Nanobody design against YjcQ

The target was YjcQ, a protein from Bacillales, and the sequence used may represent a single domain of it.

Target sequence: MKEINRKKLIYSILKEIEKGNEPKREDYGLEFEQWGELAELIRDCGFVRNLGVMYANDVVYIVSFSSAKITIQGLDYLEENSVFARTYKGLKEVRDWLK

The site centred on a largely hydrophobic surface formed by strands, bordered by polar loops and helical residues. The binder was a 126-residue nanobody (VHH).

Starting sequence: QVQLVESGGGLVQPGGSLRLSCAASGFSGYTFSDYIMGWFRQAPGQGLEAVAAISENGSGTYYADSVKGRFTISRDNSKNTLYLQMNSLRAEDTAVYYCAAANVYGTGGRGGAEYWGQGTLVTVSS

Predicted starting complex, target first:
């Protein structure tokens, strides 16, 4: 995963949670391992609380943002990366945006 | 203490269907709707494989590629029950199927399945 795409992915996920939406793996076309690693990073950075994660032998990540709430740290991330706001159009266009 | 009890396993012919159930009880301070639920399976001589999972309110699902389109995970939070509808069964679906639960509210640490059932055997054979 390219570093710029990781920053964009985090931005999109946090922005959608801030809006009250539930971002899902299918919206981004990610493999389950990539999705799980991204979710762990978001949790470990403290960007959201109430993040549900289930592991199968460290290989498969099952992730739920359905109860997730953005933290002040997550809001700070959105402000620090506000350059993405000019081009981000939401989940329906997110795959094209990440290209 | 949380207990998960699977049922519905058995012997079925290829192309057949089974529905697995997982009854959950013994919650303390939490309810069934606070848990991500999953189905896992283990075939003889194989490692544990994640089959399907469902978020606490049912809004998100996961399916392994090997079962996508054939299996459907669902839950009824009013009955504290998780289901797996298995259609178009194949010999390679033969395994012990386990129900698993992970709490979505925590004070820290990595999430993972906190509770496991004892398993129910599914055998697909002519």
């Amino acid at each position: 995963m390219k570093e710029i795409n990781r920053k964009k992915l985090i931005y999109s996920i946090l922005k959608e949670i801030e809006k009250g939406n539930e971002p899902k793996r299918e919206d981004y076309g990610l493999e389950f391992e990539q999705w799980g690693e991204l979710a762990e990073l978001i949790r470990d950075c403290g960007f959201v609380r109430n993040l549900g994660v289930m592991y199968a032998n460290d290989v498969v990540y099952i992730v739920s943002f359905s109860s997730a709430k953005i933290t002040i740290q997550g809001l700070d991330y959105l402000e620090e990366n506000s350059v993405f706001a000019r081009t981000y159009k939401g989940l329906k266009e997110v795959r094209d945006w990440l290209k | 203490q949380v207990q998960l009890v699977e049922s519905g396993g058995g012997l079925v012919q290829p192309g057949g269907s089974l529905r697995l159930s997982c009854a959950a009880s013994g919650f303390s301070g939490y309810t069934f709707s606070d848990y991500i639920m999953g189905w896992f399976r283990q075939a003889p001589g194989q490692g544990l494989e994640a089959v399907a999972a469902i978020s606490e309110n049912g809004s998100g699902t996961y399916y392994a590629d090997s079962v996508k389109g054939r299996f459907t995970i669902s839950r009824d939070n009013s009955k504290n029950t998780l289901y797996l509808q298995m259609n178009s069964l194949r010999a390679e679906d033969t395994a012990v199927y386990y129900c698993a639960a992970a709490n979505v509210y925590g004070t820290g640490g990595r999430g993972g399945a906190e509770y496991w059932g004892q398993g129910t055997l599914v055998t697909v054979s002519s």

Numbering runs sequentially along each chain and follows no antibody scheme. All structures and binding outcomes here were computed, and none was measured.

At the start, binder I36, F40, A53 and A102 lay against the strands around target M54 and I62. In CDR2, E56 and S59 hydrogen-bonded to target loops, while Y62 rested on target F32 and I62. In CDR3, V104 and Y105 met target G52 and N50, and R110 formed a salt bridge with target E40.

Design 1. E56L reduced predicted binding relative to the starting design. The CDR2 glutamate had hydrogen-bonded to target S64, S66 and S67, and with leucine the binder could not be placed reliably. Leucine cannot accept hydrogen bonds from serine hydroxyls, so the change probably removed a polar anchor. The start remained the running best.

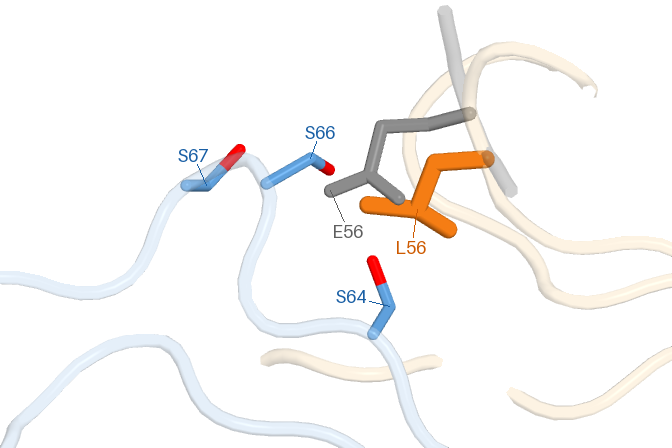
E56L beside target S64, S66 and S67, with the old side chain in gray, the new one in orange and target residues in blue. These views use one predicted model apiece and draw its polar contacts as dashes; the discussion ignores those that don't recur across predictions.

Design 2. With G112L, predicted binding was essentially unchanged. This CDR3 glycine had grazed target V53 and Y55, and leucine only brushed Y55. The added hydrophobic bulk apparently found nowhere to bury itself, and it was not kept.

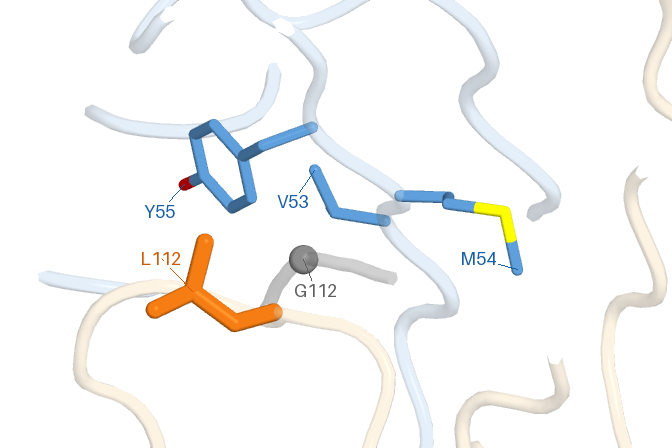
G112L with target V53, M54 and Y55.

Design 3. G111I performed about as well as the running best in silico. Glycine and isoleucine alike made only marginal contact from CDR3 to target Y55, so the branched side chain added no real packing. Glycine stayed.

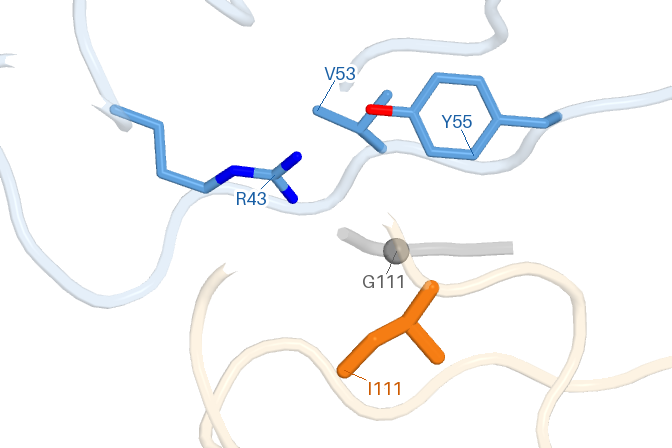
G111I near target R43, V53 and Y55.

Design 4. The predicted effect of G111A was neutral. Alanine remained at the fringe of target Y55, as glycine had, and was not adopted. Similar results for a small and a large side chain suggested that this position lay outside the working interface.

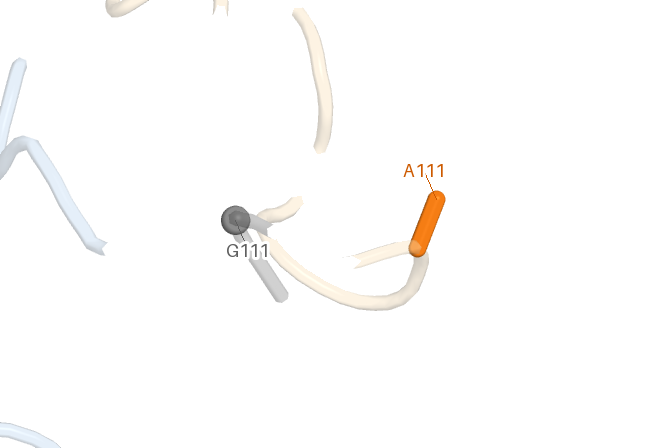
G111A, with the old binder overlaid on the new pose and no target residue near enough to draw.

Design 5. G38L/S59G/G112T underperformed in silico and was dropped. Binder S59 had hydrogen-bonded to target E22 and made a backbone hydrogen bond with K24. Binder G38, in CDR1, had only skimmed target M54, and G112 had skimmed target V53 and Y55. The variant gave no dependable binding geometry. Loss of the serine hydroxyl or crowding by the new leucine could have been responsible, but the changes were not separated.

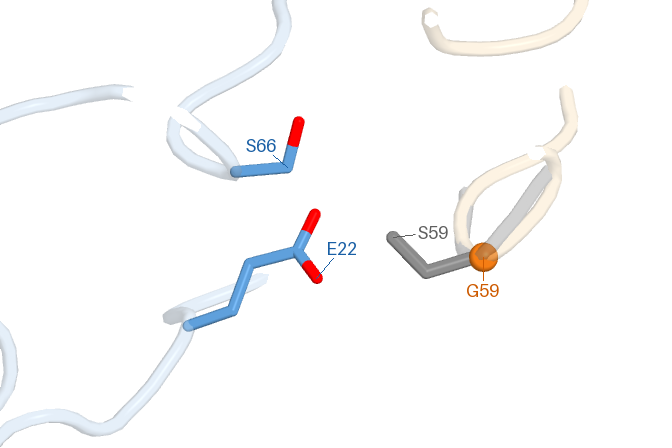
S59G with target E22 and S66, the variant overlaid on the earlier design's pose.

Design 6. G60V improved predicted binding. The CDR2 glycine had scarcely reached target E22, whereas valine packed against target K24 and I62. Its compact hydrophobic side chain plausibly filled space between the isoleucine and the aliphatic stem of the lysine. This design became the running best.

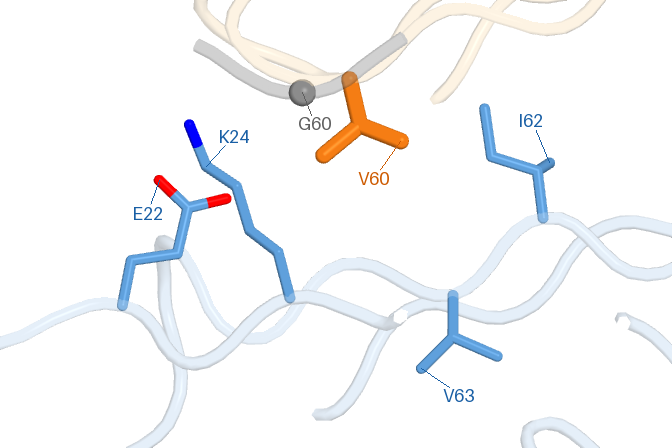
G60V among target E22, K24, I62 and V63.

Design 7. S59Y/Y62W/A113D was predicted to bind worse than the G60V design. Binder position 59 lost its hydrogen bond to target E22, and position 113 in CDR3 lost its faint contact with target M54, with neither new residue finding a stable partner. Binder W62 kept the packing on target F32 and added Y61, while binder R110 gained contact with target Y55. The extra packing apparently did not offset the costs, although no single change could be blamed. None was kept.

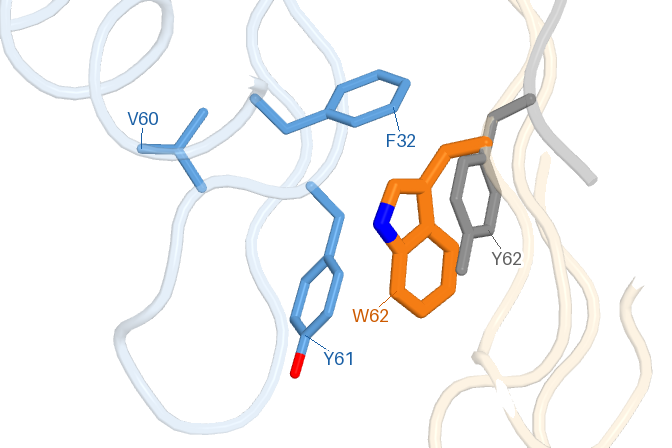
Y62W with target F32, V60 and Y61.

Design 8. I36Y had a strongly negative predicted effect. This CDR1 isoleucine had sat in the middle of the site, against target G52, V53, M54, I62 and S64, and tyrosine left the complex without a trustworthy pose. A long, rigid ring with a polar tip probably could not fit such a closely packed spot. Isoleucine was retained.

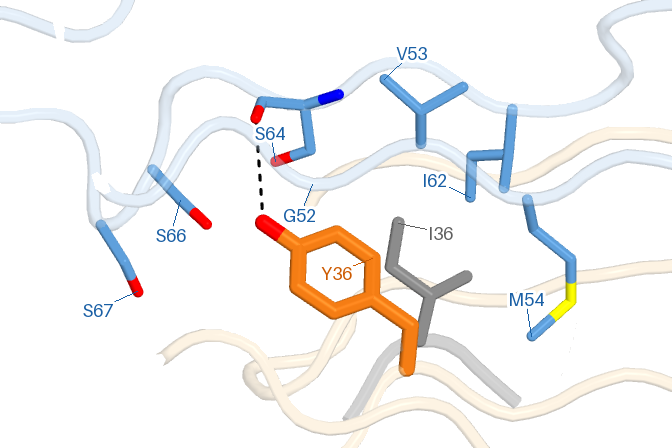
I36Y with target G52, V53, M54, I62, S64, S66 and S67.

Design 9. G111H made no appreciable difference to predicted binding. Glycine had lightly touched target V53, M54 and Y55, and histidine reached only the edge of Y55. A polar ring thus did no more here than isoleucine or alanine had, and the running best stood.

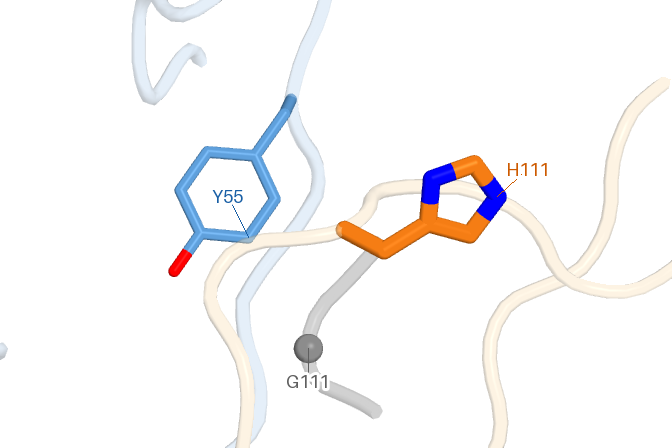
G111H and target Y55, with the old binder overlaid on the new pose.

Design 10. A102T outperformed the running best in silico and was carried forward with G60V. In this comparison, both alanine and threonine made only slight contact with target V53 and M54, so the local contacts did not explain the gain. Further along CDR3, R110 gained a salt bridge with target E40 and packing on Y55 and D58. The β-branched threonine may have acted indirectly, by favoring a loop shape that presented the arginine better.

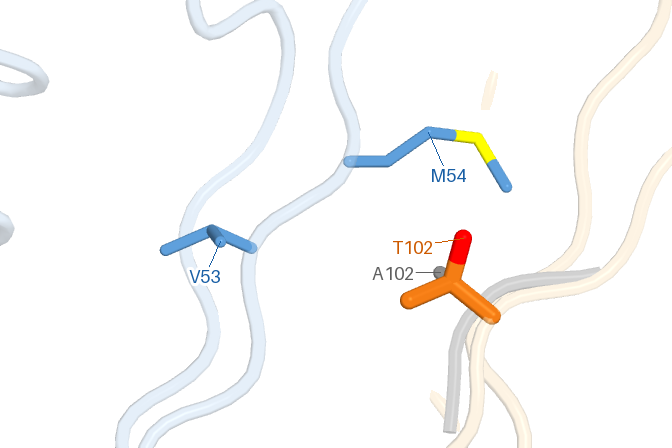
A102T beside target V53 and M54.

Design 11. G109S was expected neither to help nor to hurt. Serine, like glycine, made only glancing contact from CDR3 to target Y55. Binder R110 lost its packing on target D58 at no evident cost, which suggested that this contact mattered little. The change was not kept.

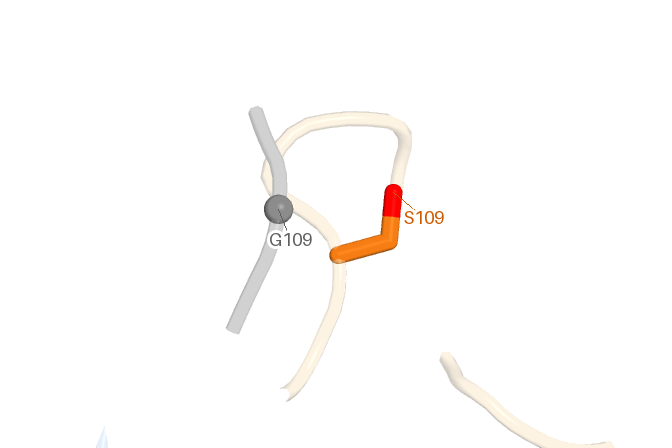
G109S, with no target residue close enough to be shown.

Design 12. I54L/S55D/Y62R, all in CDR2, was predicted to bind better and became the running best. Binder L54 stayed as peripheral to target I62 as isoleucine had been, and D55 exchanged serine's slight contacts with target I62 and S64 for a salt bridge with K24. Binder R62 preserved tyrosine's packing on target F32 and Y61, adding a salt bridge with E33 and a hydrogen bond to the Y61 backbone. Nearby, binder A53 gained packing on target Y61, and binder V60 on target F32. There were apparent costs too: binder I36 lost target V53 and I62, and E56 lost its bond to target S67 and sat near the like-charged E22. This design alone could not show which change helped.

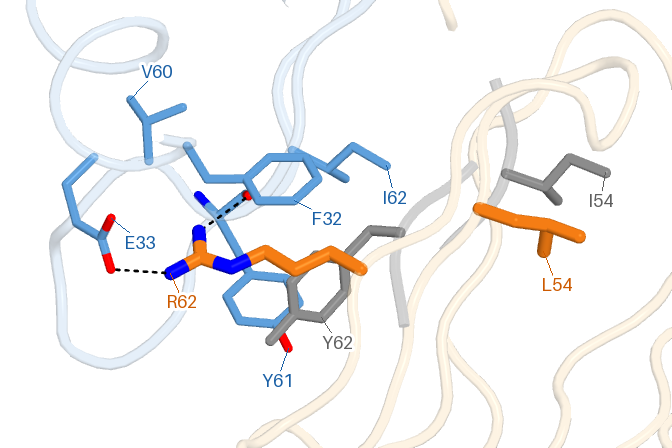
Y62R and I54L with target F32, E33, V60, Y61 and I62.

Design 13. Y105R left predicted binding about the same. The CDR3 tyrosine had packed against target N50 and S67, while arginine hardly reached N50. Other contacts shifted both ways: binder I36 regained target V53 and E56 regained target S67, but binder V60 lost target F32 and T102 lost target M54. Either the ring contributed little or these shifts compensated for it. Tyrosine stayed.

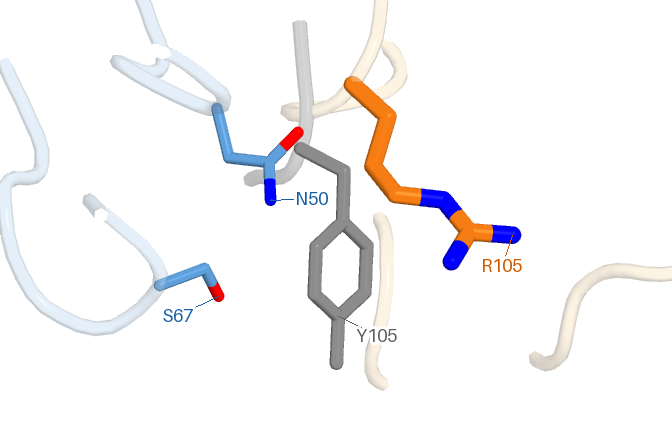
Y105R near target N50 and S67.

Design 14. The reversion R62Y sharply reduced predicted binding. Tyrosine packed against target F32, V60 and I62, but lacked arginine's salt bridge with E33 and its packing and backbone hydrogen bond at Y61. Binder A53 also lost target Y61, and binder V60 lost target F32, although a backbone hydrogen bond appeared between binder V104 and target L51. This isolated R62 as an important part of design 12, probably through polar contacts that tyrosine did not reproduce. Arginine was retained.

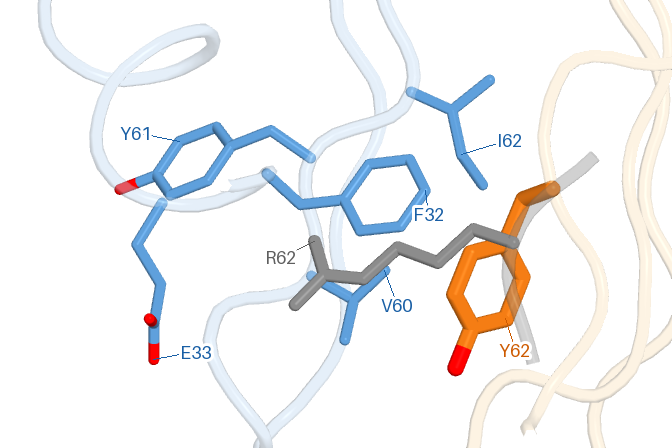
R62Y with target F32, E33, V60, Y61 and I62.

Design 15. The predicted effect of R62M/Y105K/R110W was negative. Methionine kept the packing on target F32 and Y61 but could not make arginine's salt bridge or backbone hydrogen bond. Binder K105 only grazed target N50, where tyrosine had packed on N50 and S67. Binder R110 had lain on target Y55, near the like-charged R43, whereas tryptophan settled against target G46, V48, R49 and T71. The lost polar contacts at binder position 62 offered an explanation consistent with design 14, but the other changes may have contributed. All were discarded.

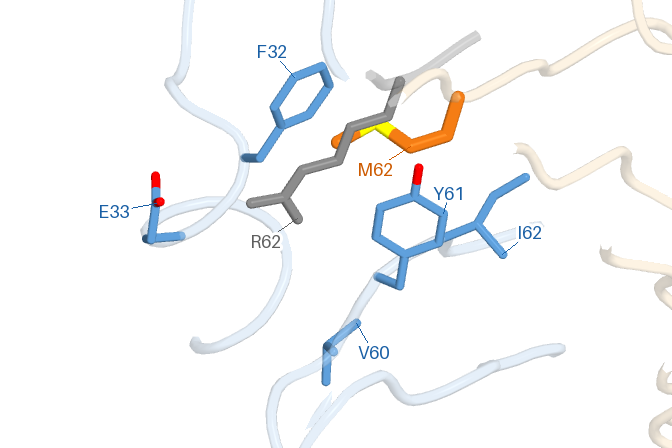
R62M beside target F32, E33, V60, Y61 and I62.

Design 16. S59Y on its own roughly matched the running best in silico and was not adopted. In this background the serine had no hydrogen bond to target E22 and only brushed K24, and tyrosine made no lasting target contact. There was probably little to lose, unlike in design 7, where the serine had been bonded.

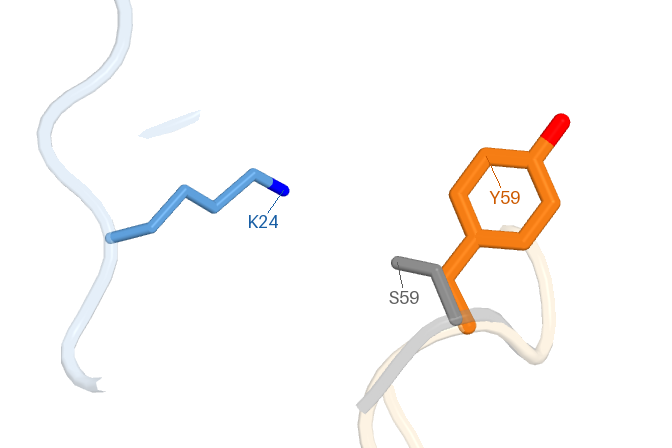
S59Y with target K24.

Design 17. The reversion D55S improved predicted binding and gave a new running best. Serine gave up the salt bridge with target K24 and only lightly touched I62 and S64. However, binder E56 recovered its hydrogen bond to target S67 and no longer sat near E22, S59 bonded to target E22 again, and I36 regained target V53. The gain came even though binder R62 lost its salt bridge with target E33 and binder V60 lost target F32. An aspartate next to binder E56 and near target E22 had probably concentrated too much negative charge, disturbing the surrounding hydrogen bonds.

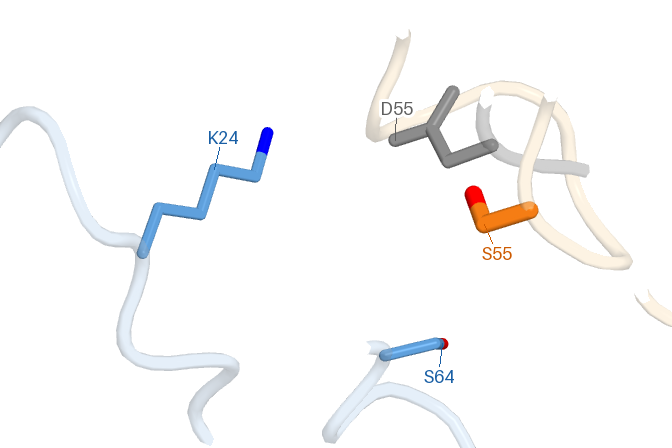
D55S with target K24 and S64.

Design 18. R62Y, now with binder S55 restored, was predicted to bind far worse. Tyrosine held on to target F32 but lost the packing and backbone hydrogen bond at Y61. Binder A53 and A64 lost their contacts with target Y61 as well, while binder I36 gained target I62. Because arginine had no salt bridge with target E33 in this background, its advantage more likely came from securing the binder against target Y61. Arginine again stayed.

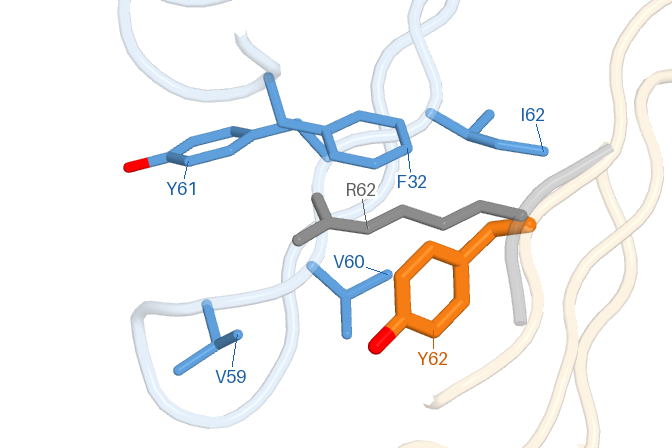
R62Y among target F32, V59, V60, Y61 and I62.

Design 19. E56T/Y105W/G109S underperformed the running best in silico and was not kept. Threonine hydrogen-bonded only to target S66, where glutamate had also reached S64 and S67. Binder W105 packed on target N50 as tyrosine had, and position 109 stayed marginal to target Y55. Binder S59 lost its backbone hydrogen bond with target K24, and R110 came near target R43. The shorter side chain at binder position 56 was the likeliest cause, given design 1 and the earlier neutral G109S, but it was not isolated.

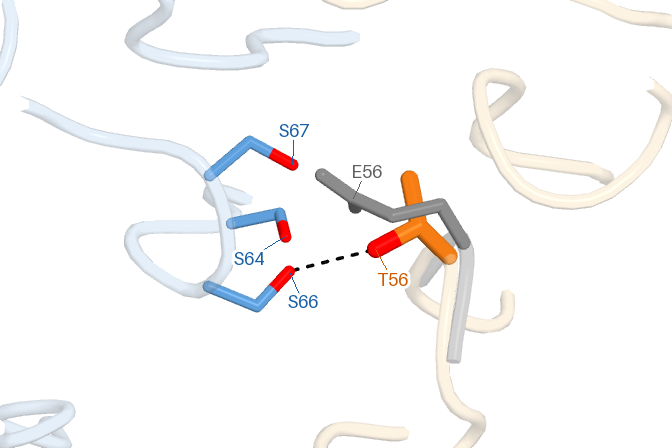
E56T beside target S64, S66 and S67.

The overall best was design 17, which differed from the start by I54L/G60V/Y62R/A102T. It was predicted to bind far better than the starting nanobody, and its interface was modelled with confidence.

Final sequence: QVQLVESGGGLVQPGGSLRLSCAASGFSGYTFSDYIMGWFRQAPGQGLEAVAALSENGSVTRYADSVKGRFTISRDNSKNTLYLQMNSLRAEDTAVYYCAATNVYGTGGRGGAEYWGQGTLVTVSS

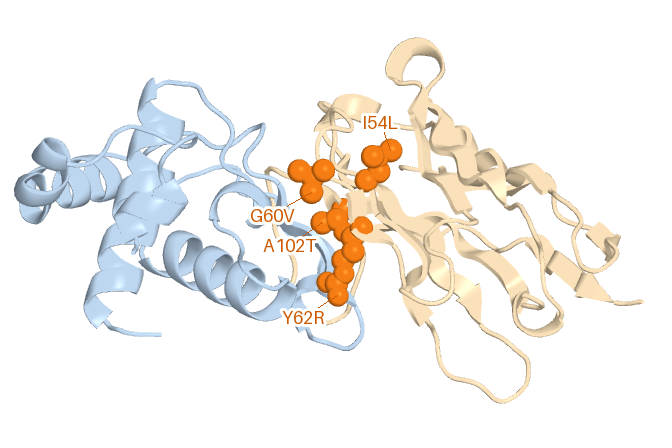
The whole final complex, with the target in pale blue, the binder in pale orange and side chains that differ from the start as orange spheres.

The predictions favored a closely fitted hydrophobic centre with specific hydrogen bonds around it. At the centre, binder I36 covered target G52, V53 and M54, supported by binder F40 on target M54 and A56. In CDR2, the preferred residues were glutamate at 56 to span target S64, S66 and S67, valine at 60 to pack against target K24 and I62, and arginine at 62 to lie on target F32 and Y61 while bonding to the Y61 backbone. Serine was preferred to aspartate at binder position 55, and with it binder S59 bonded to target E22. Binder L54 was carried along with no demonstrated benefit of its own.

In CDR3, the predictions favored threonine at 102, possibly because it helped R110 reach target E40, Y55 and D58. The single changes tried at binder positions 105, 109, 111 and 112 offered no predicted gain. The computed results argued against a bulky aromatic at binder position 36, a hydrophobic or probably a shorter residue at 56, and tyrosine at 62. They also argued against an extra acid at 55, where a salt bridge appeared to be worth less than the neighbouring contacts it disturbed.